Biochemist: This site on a BrnT family toxin from Eubacteriales mixes greasy strand residues with histidines and charged side chains. How can a helical minibinder cover the nonpolar parts while satisfying the polar ones?

The target is MKVYQIGWTKDRINHIARHKIEPYEVEQVAFEDPHRLIMKVHVSYSDSNKFIYRLLGRTEGGRYLAFFFIPQGRGTVYPVTAREMDAAERRLYNANRR

The starting binder is ESEADAGLSPEERERSREMRALPARFDDLGAQISRYREMELAAAARGGSLSPEEQAAMAALQQQMGVVIPKIVDNHREMQRLARQ

Structural biologist: We can compare each variant with the baseline, the best design so far. The structures are models, so every effect on binding is computed rather than measured.

Biochemist: What about R20E+I69V? Binder Arg20 rests against target Asp11, and binder Ile69 against target Val41, Phe51 and Ile52.

Structural biologist: That ranks worse. Glu20 leaves the target's Asp11, and the shorter Val69 no longer reaches its Val41. Either an acid near an acid or reduced nonpolar coverage could be responsible.

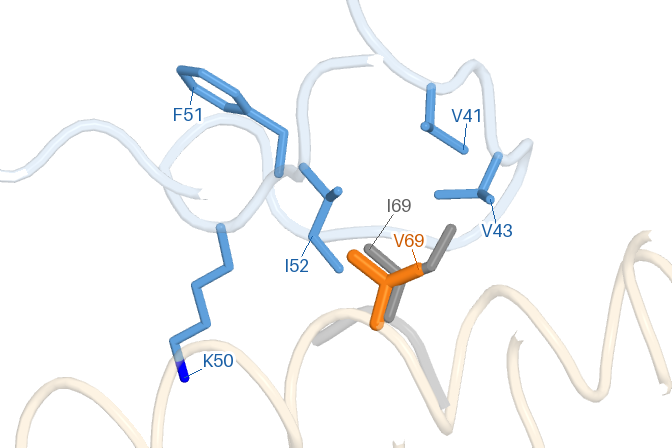
I69V near target Val41, Phe51 and Ile52, with the old side chain gray, the new one orange and target residues blue. In every panel, a dashed line is a polar contact in that particular model; some don't hold up in repeat predictions, and the text doesn't count them.

Biochemist: And D27E+V73K? Binder Asp27 hydrogen-bonds to target His15, His19 and Thr81, while binder Val73 touches target Lys50.

Structural biologist: The pair is predicted to be harmful. Glu27 keeps those bonds and Lys73 reaches the backbone of target Asn49 and Phe51, but the binder shifts and loses contact with target Ala87. The longer side chains may fit only by displacing the helices.

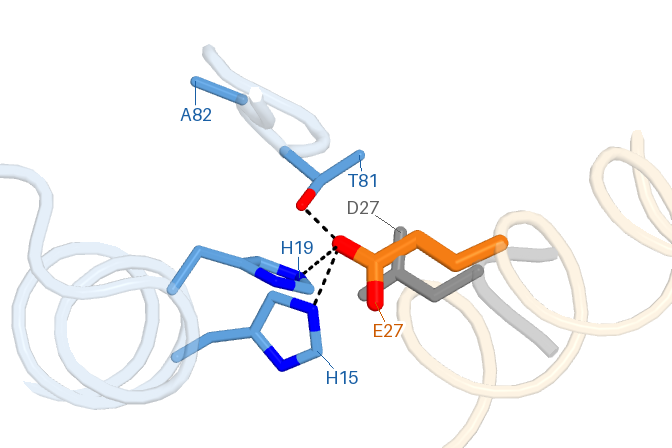
D27E beside target His15, His19 and Thr81.

Biochemist: S34A+V73Q changes Val73 again, along with binder Ser34, which hydrogen-bonds to target Asp86.

Structural biologist: It ranks far worse. Ala34 has no hydroxyl for that bond, and contacts with target Ala87 and Ala88 fade. Gln73 bonds to the backbone of target Phe51, which apparently does not compensate, though either mutation could carry the cost.

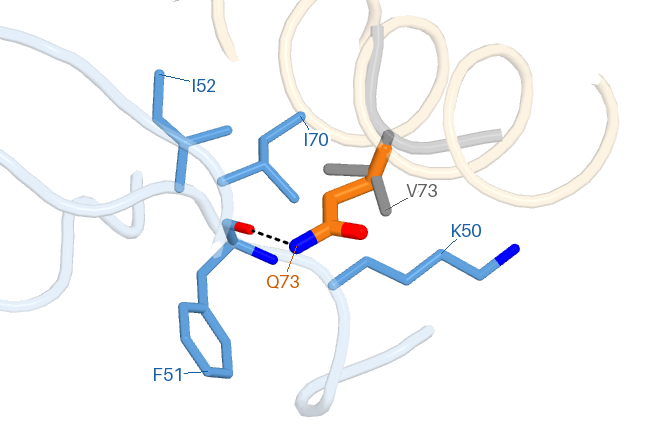
V73Q among target Lys50, Phe51, Ile52 and Ile70.

Biochemist: How does R20G+D27F+I69F fare? It alters the residues meeting target Asp11, the histidines, and the patch around Ile52.

Structural biologist: Far worse, and the prediction finds no reliable placement for the binder. New contacts cannot be read, but phenylalanine at 27 cannot reproduce aspartate's hydrogen bonds, and glycine tends to weaken a helix.

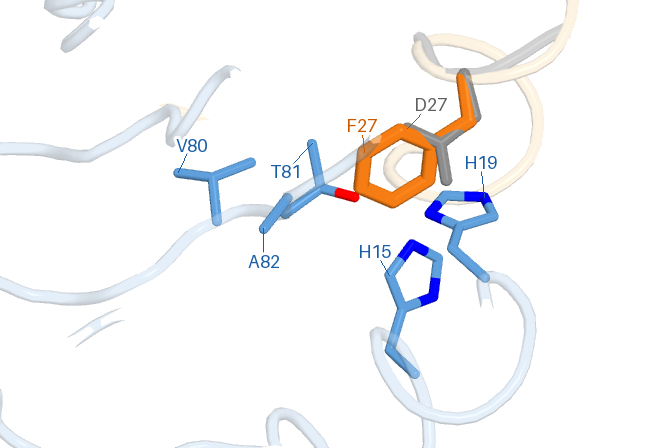
D27F near target His15, His19 and Thr81, with the variant overlaid on the earlier design's pose.

Biochemist: What does D27G do alone, at the residue bonded to the target's histidines and Thr81?

Structural biologist: The predicted harm is large. Gly27 makes no lasting contact, and the binder moves, loosening contacts as far apart as target Arg12 and Ala87. The carboxylate probably anchors the first helix, although glycine's flexibility may add to the damage.

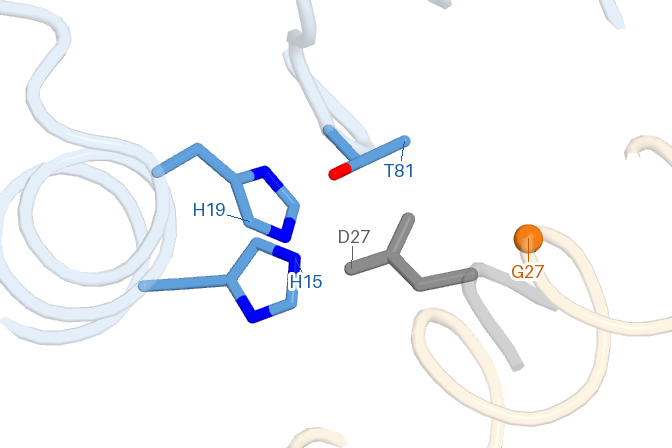
D27G with target His15, His19 and Thr81.

Biochemist: Consider D74S+Q80H, on the second helix. Binder Asp74 forms a salt bridge with target Lys50, and binder Gln80 grazes target Gln72.

Structural biologist: This variant ranks far worse. Ser74 loses hold of the lysine, while His80 stays marginal. The missing charge pair is the likelier cause, though it is not isolated.

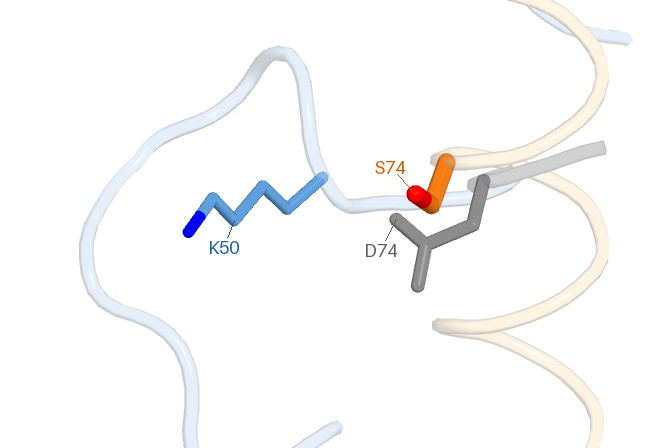
D74S opposite target Lys50.

Biochemist: What of P70A+H76F? Binder Pro70 leans on target Lys50, and binder His76 lies against target Ile70, Gln72 and Tyr78.

Structural biologist: It ranks better and becomes the baseline. Phe76 meets the same neighbors with a less polar ring, plausibly suiting the isoleucine and tyrosine. Ala70 only brushes the target's lysine, but replacing proline may steady the helix. The credit cannot be divided.

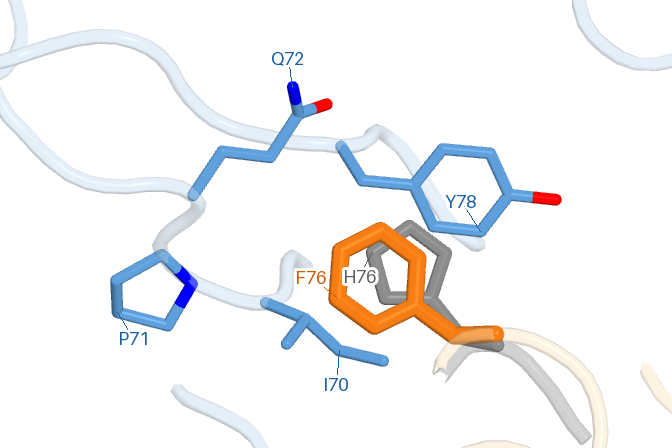
H76F against target Ile70, Pro71, Gln72 and Tyr78.

Biochemist: And M19E? In this baseline, binder Met19 hydrogen-bonds through its backbone to target Arg12.

Structural biologist: The mutation is predicted to be helpful and is kept. Glu19 forms a salt bridge with that arginine and hydrogen-bonds to target Tyr78. A carboxylate complements both groups, which likely explains the gain.

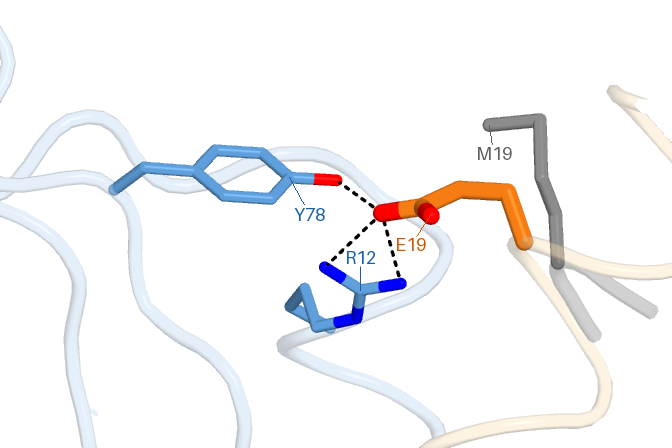
M19E with target Arg12 and Tyr78.

Biochemist: F26L+I69M changes the nonpolar center. Binder Phe26 contacts target Ile52, Phe68 and Thr81, and Ile69 covers target Val41, Phe51 and Ile52.

Structural biologist: Together they rank worse. Leu26 only skims target Val80 and Thr81, and Met69 trades target Phe51 for Val43. Both remain hydrophobic, so shape seems to matter here.

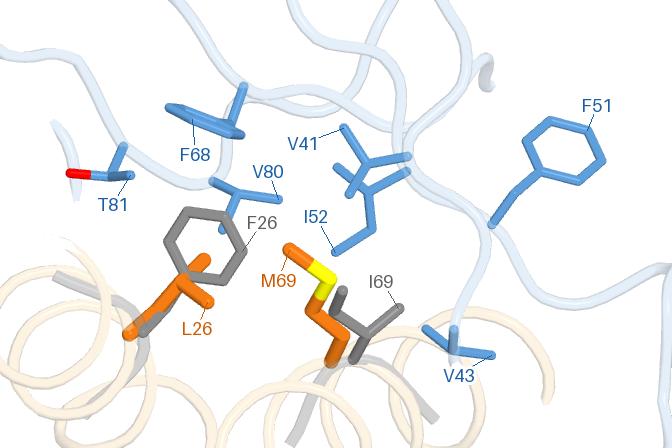
I69M and F26L near target Val41, Val43, Phe51, Ile52, Phe68 and Thr81.

Biochemist: How about E14V+E19M+P23T? Binder Glu14 has no regular partner, Glu19 engages target Arg12 and Tyr78, and Pro23 touches target Arg12 and His15.

Structural biologist: The combination ranks better, and all three carry forward. Met19 gives up the salt bridge but stays against target Tyr78, Thr23 hydrogen-bonds to target Arg12, and Val14 makes no steady contact. Binder Glu3 and Ala4 also settle onto target Lys10. Exchanging a helical proline for a hydrogen-bonding residue may help, but no mutation is isolated.

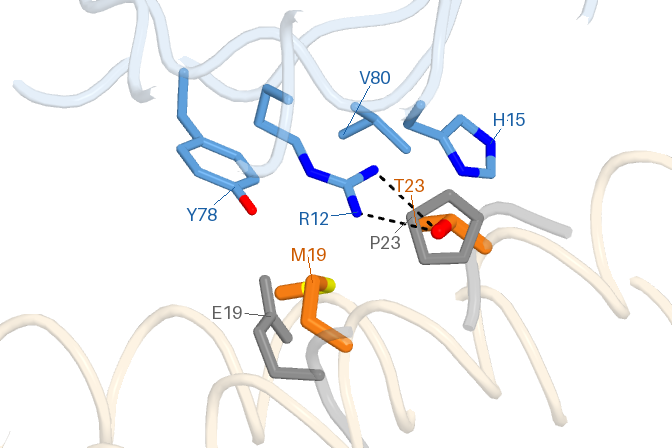
P23T and E19M near target Arg12, His15, Tyr78 and Val80.

Biochemist: What happens with F26L alone, replacing the ring against target Ile52, Phe68 and Thr81?

Structural biologist: It ranks far worse. Of those partners, Leu26 keeps only Ile52, and the binder shifts, rearranging its N-terminal contacts. Leucine appears too small to span the surface that the ring covers.

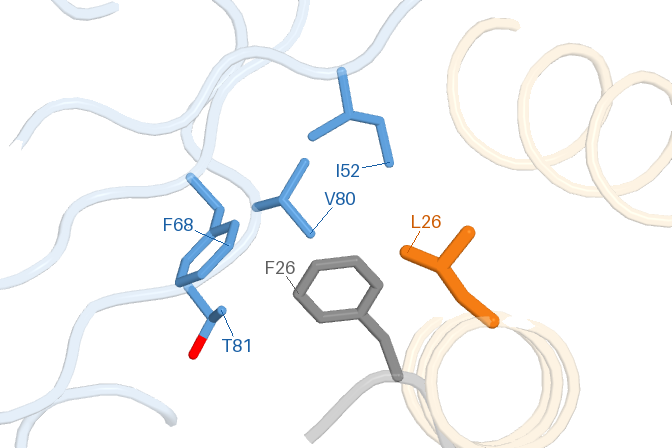
F26L among target Ile52, Phe68, Val80 and Thr81.

Biochemist: And A70I+F76Y? Binder Ala70 now touches target Lys50, and Phe76 sits against target Ile70, Gln72 and Tyr78.

Structural biologist: They are predicted to be harmless, with no clear gain, so the baseline stays. Ile70 on the binder still meets the lysine, and Tyr76 adds a hydrogen bond to target Gln72. An exposed bond may do little more than replace one to water.

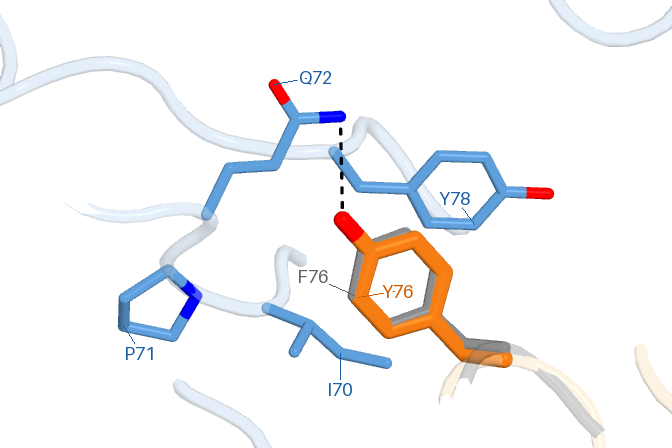
F76Y beside target Ile70, Gln72 and Tyr78.

Biochemist: Take T23L+D27L+V73I. Thr23 bonds to target Arg12, Asp27 to the target's histidines and Thr81, and Val73 touches target Lys50 and Phe51.

Structural biologist: That is predicted to be very harmful. Neither leucine can maintain those bonds, and the binder shifts. Ile73 additionally reaches target Ile70, but extra nonpolar contact seems a poor substitute for matched polar groups.

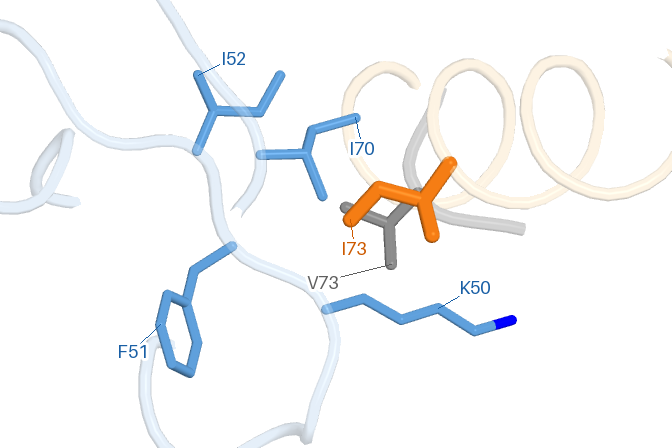
V73I near target Lys50, Phe51, Ile52 and Ile70.

Biochemist: What about R20H+E38D? Binder Arg20 now has a salt bridge to target Asp11, while binder Glu38 grazes target Ala87.

Structural biologist: The variant ranks worse. His20 scarcely reaches the aspartate, and Asp38 remains peripheral. Losing the long cationic side chain is the likelier reason, consistent with the earlier Glu20 variant.

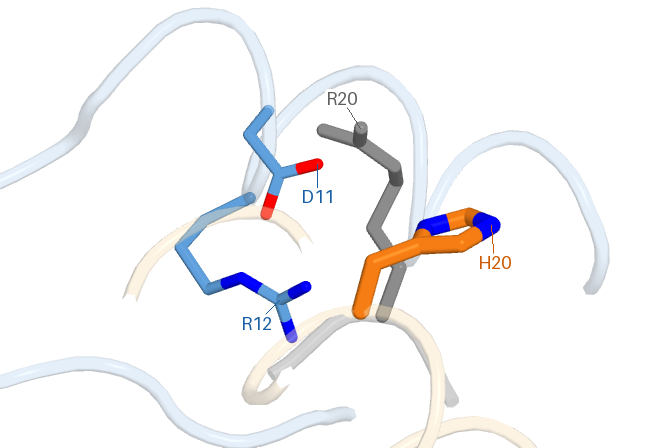
R20H beside target Asp11 and Arg12.

Biochemist: E3W alters the binder's N-terminal loop, where Glu3 forms a salt bridge with target Lys10.

Structural biologist: Its rank is about the same, and it is not kept. Trp3 lies against target Asn14 instead. Either that contact compensates, or the salt bridge contributes little.

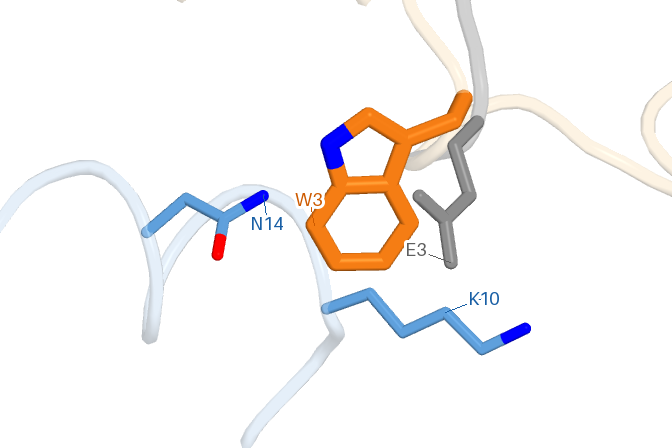
E3W near target Lys10 and Asn14.

Biochemist: And E3Y+I69F+F76V? That covers the partner of target Lys10, the isoleucine by target Phe51, and the ring by target Gln72 and Tyr78.

Structural biologist: It ranks worse. Tyr3 touches the lysine without a charge pair, Phe69 exchanges target Phe51 for Val43, and Val76 loses target Gln72. Binder Phe26 also leaves target Ile52, so a bulky residue at 69 may disturb its neighbors, though the shrunken residue at 76 could matter too.

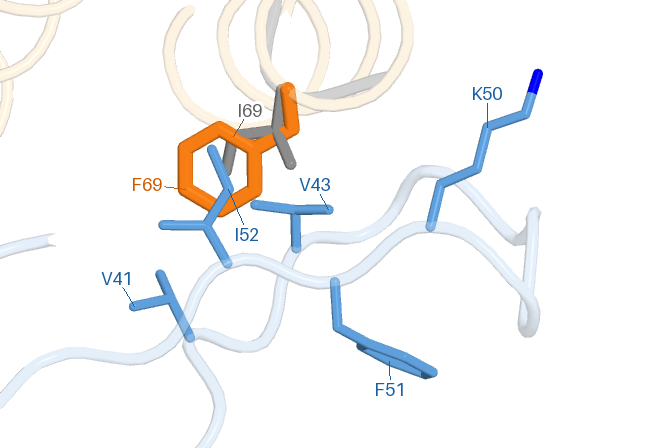
I69F among target Val41, Val43, Phe51 and Ile52.

Biochemist: How does E3Q+D27H fare, replacing the acids paired with target Lys10 and with target His15, His19 and Thr81?

Structural biologist: It is predicted to be harmful. Gln3 hardly meets the lysine. His27 still bonds to target His19 and Thr81 and touches Arg83, but misses His15. Since position 3 tolerates tryptophan, I suspect the incomplete network at 27.

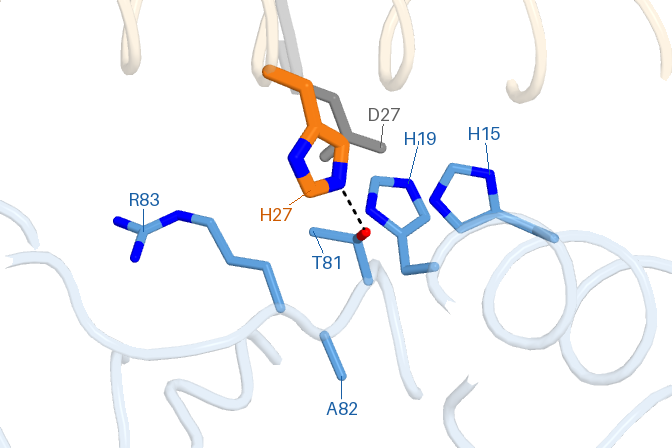
D27H with target His15, His19, Thr81 and Arg83.

Biochemist: What of T23S+Q80R? Thr23 hydrogen-bonds to target Arg12, and binder Gln80 is just within reach of target Gln72.

Structural biologist: The ranking hardly moves, leaving the baseline in place. Ser23 preserves the bond, suggesting that a small hydroxyl residue suffices. Arg80 bonds to the backbone of target Gln72, while the binder's Glu3 salt bridge lapses, with no net benefit.

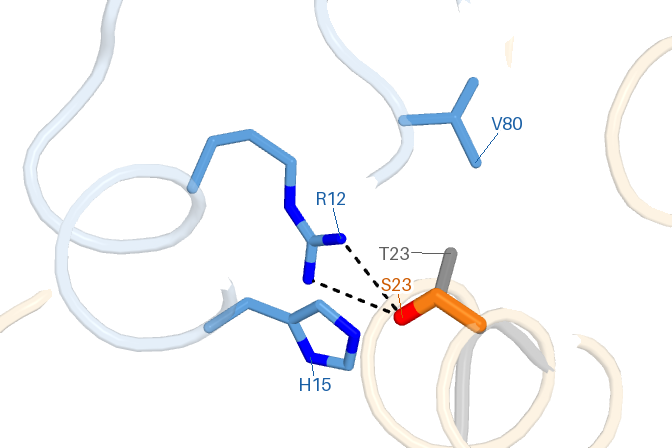
T23S near target Arg12, His15 and Val80.

Biochemist: And E38K, reversing the charge of a residue that only brushes target Ala87?

Structural biologist: It is predicted to be harmless but no improvement. Lys38 finds no steady partner, so this position seems peripheral. Binder Arg37 gains salt bridges to target Asp86 and Glu89 but also approaches target Arg83, and those effects may cancel.

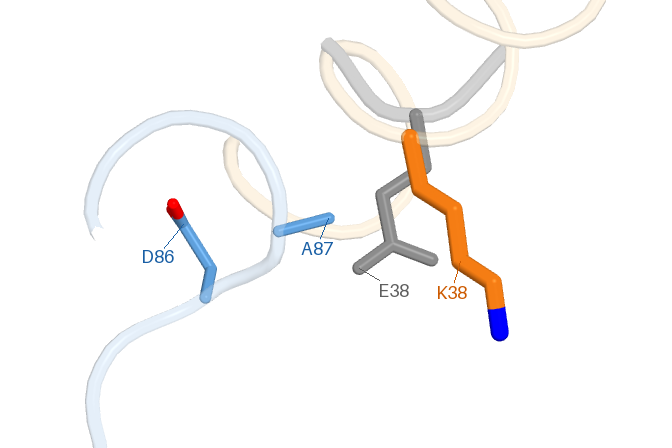
E38K near target Asp86 and Ala87.

Biochemist: Which design comes out best overall?

Structural biologist: The one carrying E14V+P23T+P70A+H76F, with position 19 back to methionine. It ranks far better than the start, and its interface is predicted with confidence.

Its sequence is ESEADAGLSPEERVRSREMRALTARFDDLGAQISRYREMELAAAARGGSLSPEEQAAMAALQQQMGVVIAKIVDNFREMQRLARQ

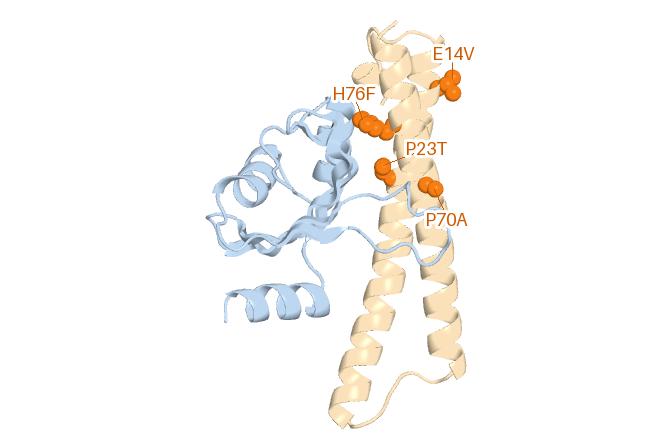
The final complex, with the target pale blue, the binder pale orange and side chains that differ from the start as orange spheres.

Biochemist: So what does this target want from a binder?

Structural biologist: The predictions most clearly favor two neighbors on the first helix: Phe26, spanning target Ile52, Phe68 and Thr81, and Asp27, bonding to target His15, His19 and Thr81. Variants with mutations made in combination also point to Ile69 on the target's nonpolar patch, valine at 73, and an aromatic ring at 76 beside target Tyr78.

Around that center, the models favor complementary polar groups: Arg20 for target Asp11, Asp74 for target Lys50, Ser34 for target Asp86, and a small hydroxyl residue at 23, or glutamate at 19, for target Arg12. Positions 3 and 38 look more forgiving. The predictions argue against shrinking Phe26, replacing Asp27, reshaping Ile69 or putting long polar side chains at 73, and they lean away from the helical prolines at 23 and 70.